Q: The target is the PemK-like protein from Actinomycetes: MSTAEPLAQGSIVWVEFDSRQEQGGRRPAVIVAGDDYLEVVNTRLIVVPVTSVDRGWPSRVEVTGGDLGQPSWAMTEQIRTVSRSRVVDRAGSVDAVTLRQIRTWVRDFLDRAIR

The starting antibody Fv, numbered sequentially along each chain, is: VH: QVQLVQSGAEVKKPGSSVKVSCKASGGTFRDDNISWVRQAPGQGLEWMGWIWTDSGNTNYAQKFQGRVIITADESSNTAYMELNSLKSEDTAVYYCAKRGYEQLGSRNYIATTQLHIWGQGTMVTVSS VL: DIVLTQTPLSLPVSLGDQASISCRSSQSLLRDFFYNDLHWYLQKPGQSPKLLIYKISNRASGVPDRFSGSGSGTDFTLKISRVEAEDLGVYFCSQYDNSLKYTFGAGTKLELK

In silico complex, binder last:
């Protein structure tokens, strides 16, 4: 029986992405939606997908924490919404440092030009 | 407690098409994944494809790509599987099957991948 | 596509025997990231398949504890510690992979000697 930990910002989840999209199939992702969103919007999540491929891009934040069991990077430039019905498993949560870095990149993409 | 009730048996000629229905009873299709699986007489199970009932997105086994069309009608709580260009080898029992969910706390759930609930099956016989 | 090979295809038993059924995948079910999504179903004569074991070792609701599943990577096993008459039928392993497709093994028929 799973521990009854709720999904929260920073949770690592396994998600079924549409196979016809880039980065399709079943992949890990980090929830970036905040608590207010998660409480109000009960059908969707806002996530960044995770890859096992190190491309060396600054926007690809190395995942620390959680239970993925191999080096992984959050693709902050590929933020997307997914239906909660596509979450098929979970793998812990990223560390606070990782979460802060992910949030900073996502915010900067929306608010400011990257130099 | 959702049950899946399928349409009745059909006899078809080669070259024709069949459309089998799968209706939810005791619940509704909302964000459900419905698979179609067939079984020829005396043979094993063969997955054909699935549909997400909310978006209409499908995924098909390569063997059936181009011949199978899976659809869903949310207003009638019914999923459909249409198989075209029938051959005698398509004689089989056709099942629909639904994935389940595992509850996480009061407001969260994990969609599972095992096929938890199965319809009763629809025999389709293809003969000259 | 991932091919699941079940052995044996037919397993004659006496009631009370221990039974063991093997399922071997053509590729490791640990592709890209660790994820073990192998399931077992029992189909009794004239019935739809019913879920027996999910995610390798978890028994479905109502499944007796004489059933157990184990394995990892490419090799998976279903065991029945003491076969009862209600256990007779065809056992299928199944997997769901990261390309979002199911496949099934060919089945193992558990039948009386």
């Amino acid at each position: 029986m799973s521990t009854a930990e709720p999904l929260a910002q920073g949770s690592i989840v396994w998600v079924e992405f549409d196979s016809r999209q880039e980065q399709g199939g079943r992949r890990p992702a980090v929830i970036v939606a905040g608590d207010d969103y998660l409480e109000v919007v009960n059908t969707r999540l806002i996530v960044v997908p995770v890859t096992s491929v190190d491309r060396g891009w600054p926007s690809r934040v190395e995942v620390t924490g959680g239970d993925l069991g191999q080096p992984s990077w959050a693709m902050t430039e590929q933020i997307r919404t997914v239906s909660r019905s596509r979450v098929v498993d979970r793998a812990g949560s990223v560390d606070a440092v990782t979460l802060r870095q992910i949030r900073t990149w996502v915010r900067d993409f929306l608010d400011r030009a990257i130099r | 407690q959702v049950q899946l009730v399928q349409s009745g048996a059909e006899v078809k000629k080669p070259g024709s098409s069949v459309k089998v229905s799968c209706k939810a009873s005791g619940g509704t299709f909302r964000d459900d994944n419905i698979s179609w699986v067939r079984q020829a007489p005396g043979q094993g199970l063969e997955w054909m494809g699935w549909i997400w009932t909310d978006s209409g997105n499908t995924n098909y086994a390569q063997k059936f790509q181009g011949r199978v069309i899976i659809t869903a009608d949310e207003s009638s709580n019914t999923a459909y599987m249409e198989l075209n260009s029938l051959k005698s080898e398509d004689t089989a029992v056709y099942y629909c099957a639904k994935r389940g969910y595992e509850q996480l706390g009061s407001r969260n759930y994990i969609a599972t991948t095992q096929l938890h609930i199965w319809g009763q099956g629809t025999m389709v016989t293809v003969s000259s | 596509d991932i091919v699941l090979t079940q052995t044996p295809l037919s397993l004659p038993v006496s009631l009370g025997d221990q039974a063991s059924i093997s399922c071997r995948s053509s590729q490791s079910l640990l592709r890209d990231f660790f994820y073990n999504d192998l399931h077992w179903y029992l189909q009794k004569p004239g019935q739809s398949p019913k879920l027996l074991i999910y995610k390798i070792s978890n028994r479905a609701s109502g499944v007796p504890d004489r059933f157990s599943g184990s394995g990892s990577g490419t090799d998976f096993t279903l065991k029945i510690s003491r076969v009862e008459a209600e256990d007779l039928g065809v056992y299928f392993c199944s997997q769901y992979d990261n390309s979002l497709k199911y496949t099934f093994g060919a089945g193992t028929k558990l039948e009386l000697k």

A: All structures and outcomes here are computed predictions, not assay results.

Q: In heavy-chain CDR-H3, H:L104 rests against the target's R90. Would H:L104E hurt the binder's grip?

A: No, it is predicted to improve it, and this design becomes the parent. H:E104 only grazes target residues S2 to A4, but H:R107 gains a salt bridge to D35 and contacts with L7 and L38. The benefit may come from the loop settling differently.

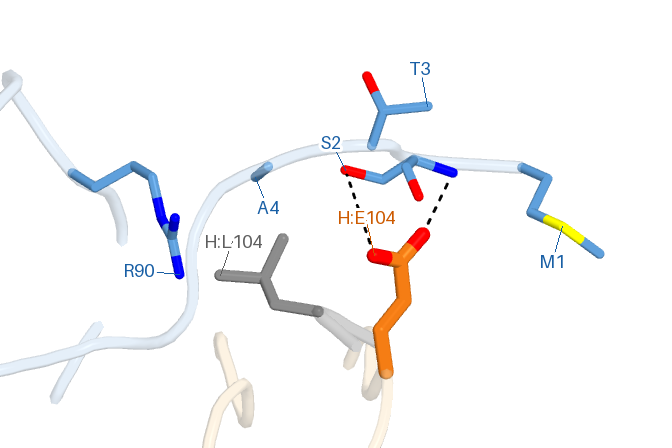
H:L104E near target residues M1 to A4 and R90, with the old side chain gray, the new one orange and the target blue. The close-ups each come from a single predicted structure, whose polar contacts are dashed; some don't hold up in repeat predictions, and the text doesn't count them.

Q: H:N57, in CDR-H2, hydrogen-bonds to D18 and R20. How does H:N57D compare with the parent?

A: Its predicted affinity falls short, so it is dropped. The aspartate pairs with R20 and R86, but it sits near the negative D18, and H:D54 loses its own bridge to R86. Those costs may outweigh the gains.

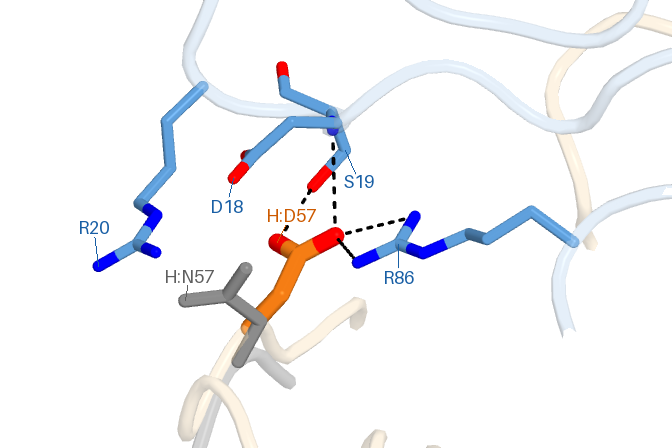
H:N57D with target D18, S19, R20 and R86.

Q: H:E104 grazes the target's N-terminus. In the light chain, L:F34 brushes W14 and L68, L:Y35 lies against W14, R26 and D89, and L:Y96 hydrogen-bonds to E16 and R26. Does combining H:E104N, L:F34L, L:Y35W and L:Y96E retain, exceed or fall short of the parent's binding?

A: It falls far short in the prediction, and the parent stays. L:E96 bridges to R26 but puts a negative charge beside E16, while L:W35 loses D89. Repulsion is plausible, though no mutation is isolated.

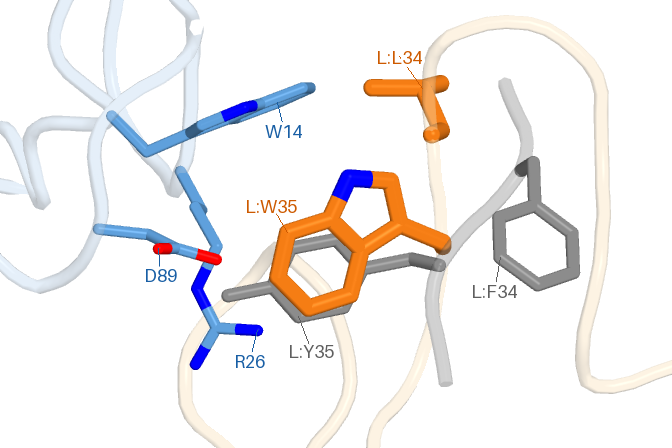
L:Y35W and L:F34L with target W14, R26 and D89, the old binder overlaid on the new pose.

Q: H:N108 bonds to the backbone of E5 and L7, H:T113 touches V88, L:F34 brushes W14 and L68, and L:L100 covers E16, G25 and R26. After H:N108D, H:T113P, L:F34K and L:L100D, is binding more or less avid?

A: Much less avid, as modelled, so none is kept. H:D108 gains a salt bridge to R84, but the proline and L:D100 make only slight contact, and H:R107 loses its bridge to D35. Lost packing probably contributes.

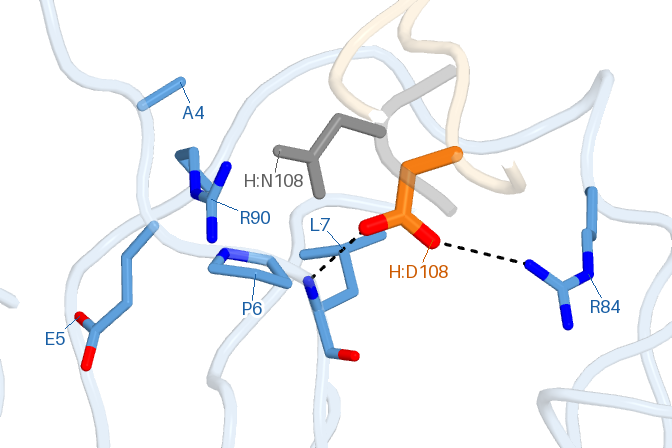
H:N108D with target A4 to L7, R84 and R90.

Q: H:D31 touches S85, H:W52 lies against S85 and R86, H:N57 bonds to D18 and R20, and L:F34 remains peripheral. Would H:D31N, H:W52F, H:N57D and L:F34G together weaken the grip?

A: No, the prediction improves, and all four enter the parent. H:F52 keeps R86, H:D57 bonds to S19 and bridges to R86, and H:R107 gains a backbone bond to R84. Since H:N57D alone does worse, its companions must matter. Removing the acid at H:31 may ease the charge balance, but credit cannot be assigned.

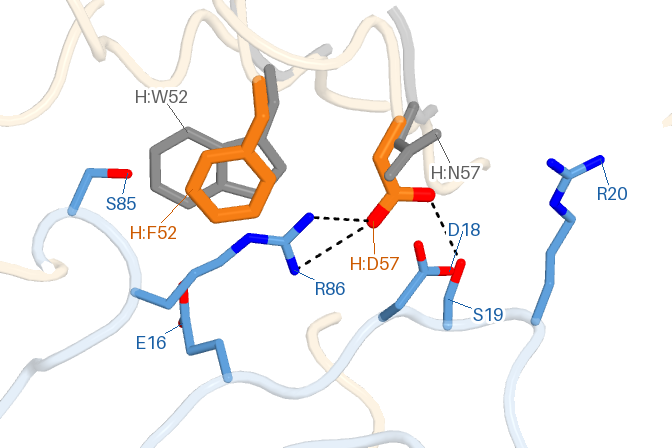
H:N57D and H:W52F with target E16, D18 to R20, S85 and R86.

Q: H:N108 holds the backbone of E5 and L7 and touches P6. How does H:N108G compare with the parent?

A: It matches the predicted affinity closely, and the parent stays. Glycine gives up those contacts, while H:E104 gains a bridge to R90 and H:I110 reaches V87. The loop seems able to compensate.

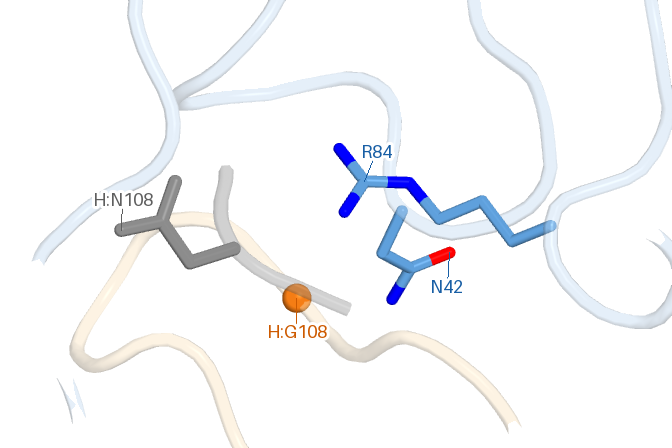
H:N108G with target N42 and R84, the old binder overlaid on the new pose.

Q: In CDR-L1, L:F33 sits among W14, P28, V50 to S52, L68, Q70 and S72, while L:Y35 lies against W14 and R26. Does L:F33Q with L:Y35Q retain, exceed or fall short of the parent's binding?

A: It is predicted to fall short and is set aside. L:Q33 keeps only W14, and L:Q35 just brushes D89. Flexible polar side chains probably cover this partly hydrophobic patch less well than aromatic rings.

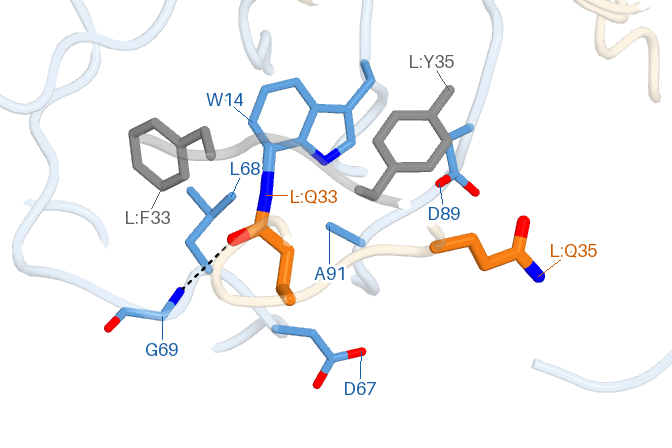
L:F33Q and L:Y35Q with target W14, D67 to G69, D89 and A91, the old binder overlaid on the new pose.

Q: H:H116 has no lasting target contact, while L:N98, in CDR-L3, holds R26 through packing and hydrogen bonds. After H:H116D and L:N98T, is binding more or less avid?

A: More avid, the prediction suggests, and both join the parent. L:T98 keeps only the backbone-to-backbone bond with R26, and H:D116 stays out of contact. L:D32 and L:Y35 gain hydrogen bonds, but other light-chain contacts go, so the contacts leave the improvement unexplained.

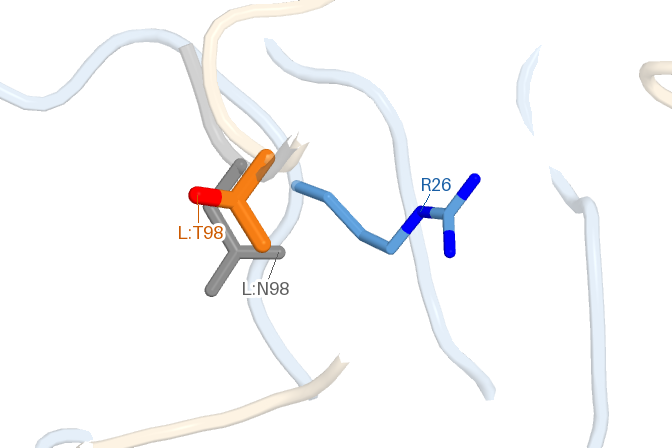
L:N98T with target R26.

Q: L:Y96 hydrogen-bonds to E16 and rests against it, and L:L100 covers E16, G25 and R26. Would L:Y96F with L:L100E hurt the grip?

A: Yes, predicted binding is far weaker, and both are discarded. The complex is too uncertain to read contacts from. Phenylalanine lacks the hydroxyl that can bond to E16, and the glutamate could repel E16, so either might be responsible.

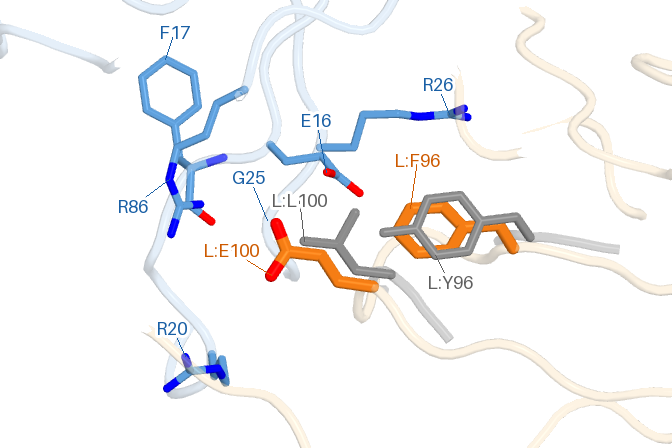
L:L100E and L:Y96F with target E16, F17, R20, G25, R26 and R86.

Q: H:I110 lies against V88, and L:Y96 bonds to E16. How does H:I110R with L:Y96F compare with the parent?

A: Its predicted affinity is far lower, with no reliable binding arrangement, so the parent stays. Arginine is likely a poor partner for valine, but L:Y96F is common to this design and the previous one and could account for both.

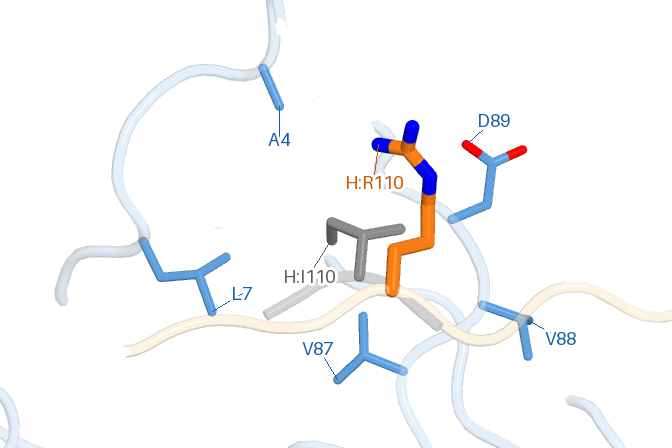
H:I110R with target A4, L7 and V87 to D89.

Q: H:N31 skims T43, S83 and S85. H:D57 bridges to R20 and R86 and bonds to S19. Does H:N31K with H:D57R retain, exceed or fall short of the parent's binding?

A: It falls far short in the prediction and is dropped. The binder's placement is again uncertain. A positive charge replacing the partner of two arginines would plausibly repel them, though the lysine may contribute too.

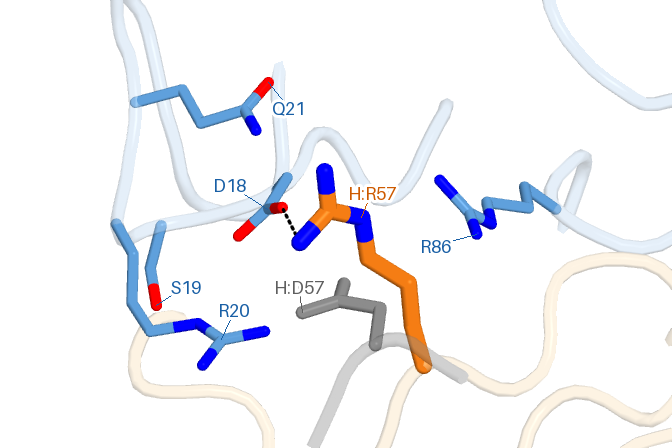
H:D57R with target D18 to Q21 and R86.

Q: With H:N31 skimming that same patch and L:Y96 holding E16, do H:N31H and L:Y96V make binding more or less avid?

A: Far less avid, as computed, and neither is kept. The histidine settles against T43, but the valine loses E16 and only grazes R26. Every design replacing L:Y96 fares much worse, which suggests the tyrosine matters, although it never changes alone.

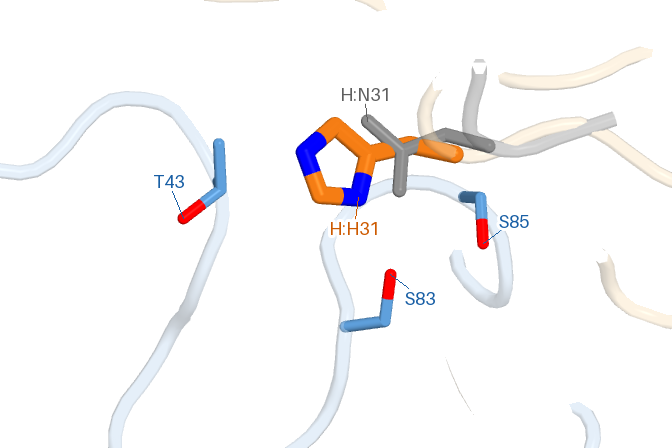
H:N31H with target T43, S83 and S85.

Q: H:D54 bonds to S83. H:R107 bridges to D35 and E39 and also contacts L7, L38 and R84. H:A111 and L:T98 pair with the backbones of V87 and R26, respectively. Would H:D54G, H:R107K, H:A111Q and L:T98V weaken the grip?

A: Yes, greatly in the prediction, so the parent stays. Both backbone pairings survive, but the glycine loses S83 and the lysine contacts only E39. Lysine keeps the charge yet probably cannot reproduce arginine's spread of hydrogen bonds. The other mutations may share the cost.

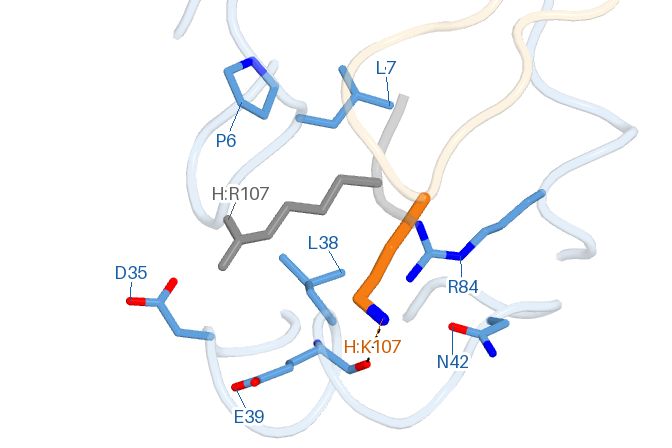
H:R107K with target P6, L7, D35, L38, E39, N42 and R84.

Q: H:D57 pairs with R20 and R86, and H:A111 with the V87 backbone. How does H:D57R with H:A111S compare with the parent?

A: It falls well below in predicted affinity and is set aside. H:R57 bridges to D18 but faces the like charges of R20 and R86, probably a poor trade. The serine keeps the V87 bond and touches S85, and its own effect cannot be separated.

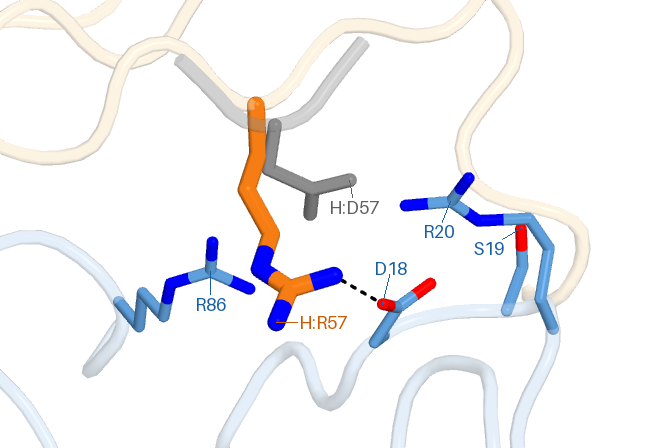
H:D57R with target D18, S19, R20 and R86.

Q: H:A111, in CDR-H3, holds V87 through a backbone hydrogen bond. Does H:A111L retain, exceed or fall short of the parent's binding?

A: It is predicted to fall far short and is not kept. The V87 bond remains, and the modest contact changes, including H:N108 releasing E5, do not explain so large a drop. Glutamine and serine here also belong to much weaker designs, so the loop may tolerate little beyond a methyl group.

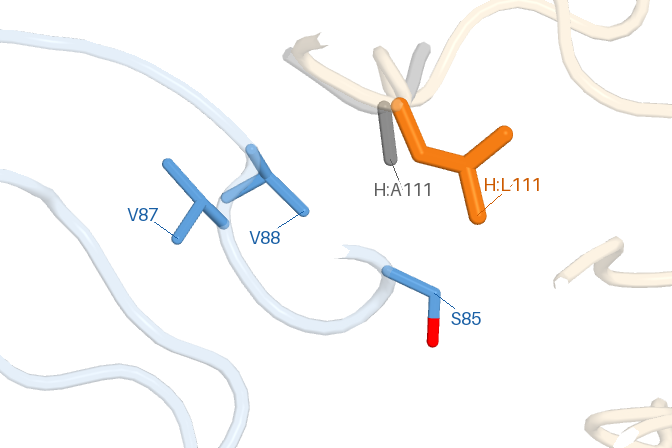
H:A111L with target S85, V87 and V88.

Q: Which design is best overall?

A: The one carrying H:D31N, H:W52F, H:N57D, H:L104E, H:H116D, L:F34G and L:N98T. It has a confidently modelled interface and is predicted to bind far better than the start.

Its sequence is: VH: QVQLVQSGAEVKKPGSSVKVSCKASGGTFRNDNISWVRQAPGQGLEWMGWIFTDSGDTNYAQKFQGRVIITADESSNTAYMELNSLKSEDTAVYYCAKRGYEQEGSRNYIATTQLDIWGQGTMVTVSS VL: DIVLTQTPLSLPVSLGDQASISCRSSQSLLRDFGYNDLHWYLQKPGQSPKLLIYKISNRASGVPDRFSGSGSGTDFTLKISRVEAEDLGVYFCSQYDTSLKYTFGAGTKLELK

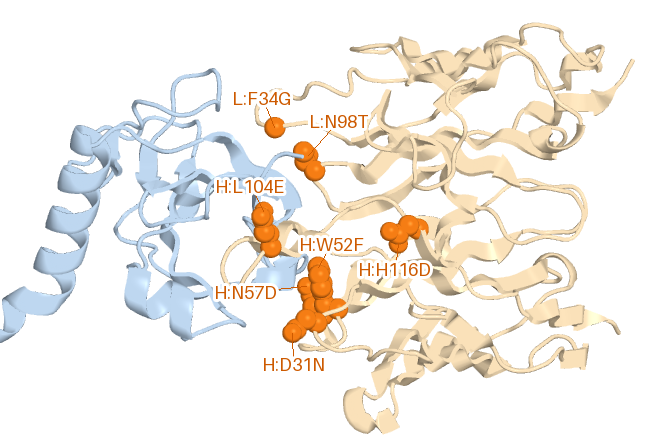
The whole final complex, with the target pale blue, the binder pale orange and side chains that differ from the start as orange spheres.

Q: What does this target want from a binder?

A: In CDR-H3, the predictions favor arginine at H:107 for D35 and E39, hydrophobic H:I110 against V88, and alanine at H:111, whose backbone pairs with V87. They favor glutamate over leucine at H:104, apparently indirectly, while H:108 tolerates glycine. Aspartate at H:57 suits R20 and R86, but is favored only alongside its companion mutations.

In the light chain, they favor aromatics at L:33 and L:35 for the surface around P28 and W14, tyrosine at L:96 for E16, and leucine at L:100. R26 is held by the L:98 backbone and L:D37, and E16 also by H:R99, though those last two residues are never varied.

The predictions disfavor acids beside E16, a positive charge between R20 and R86, polar replacements for the CDR-L1 aromatic pair, and bulk at H:111. Apart from the lessons at H:104, H:108 and H:111, these preferences rest largely on combined mutations and are less certain.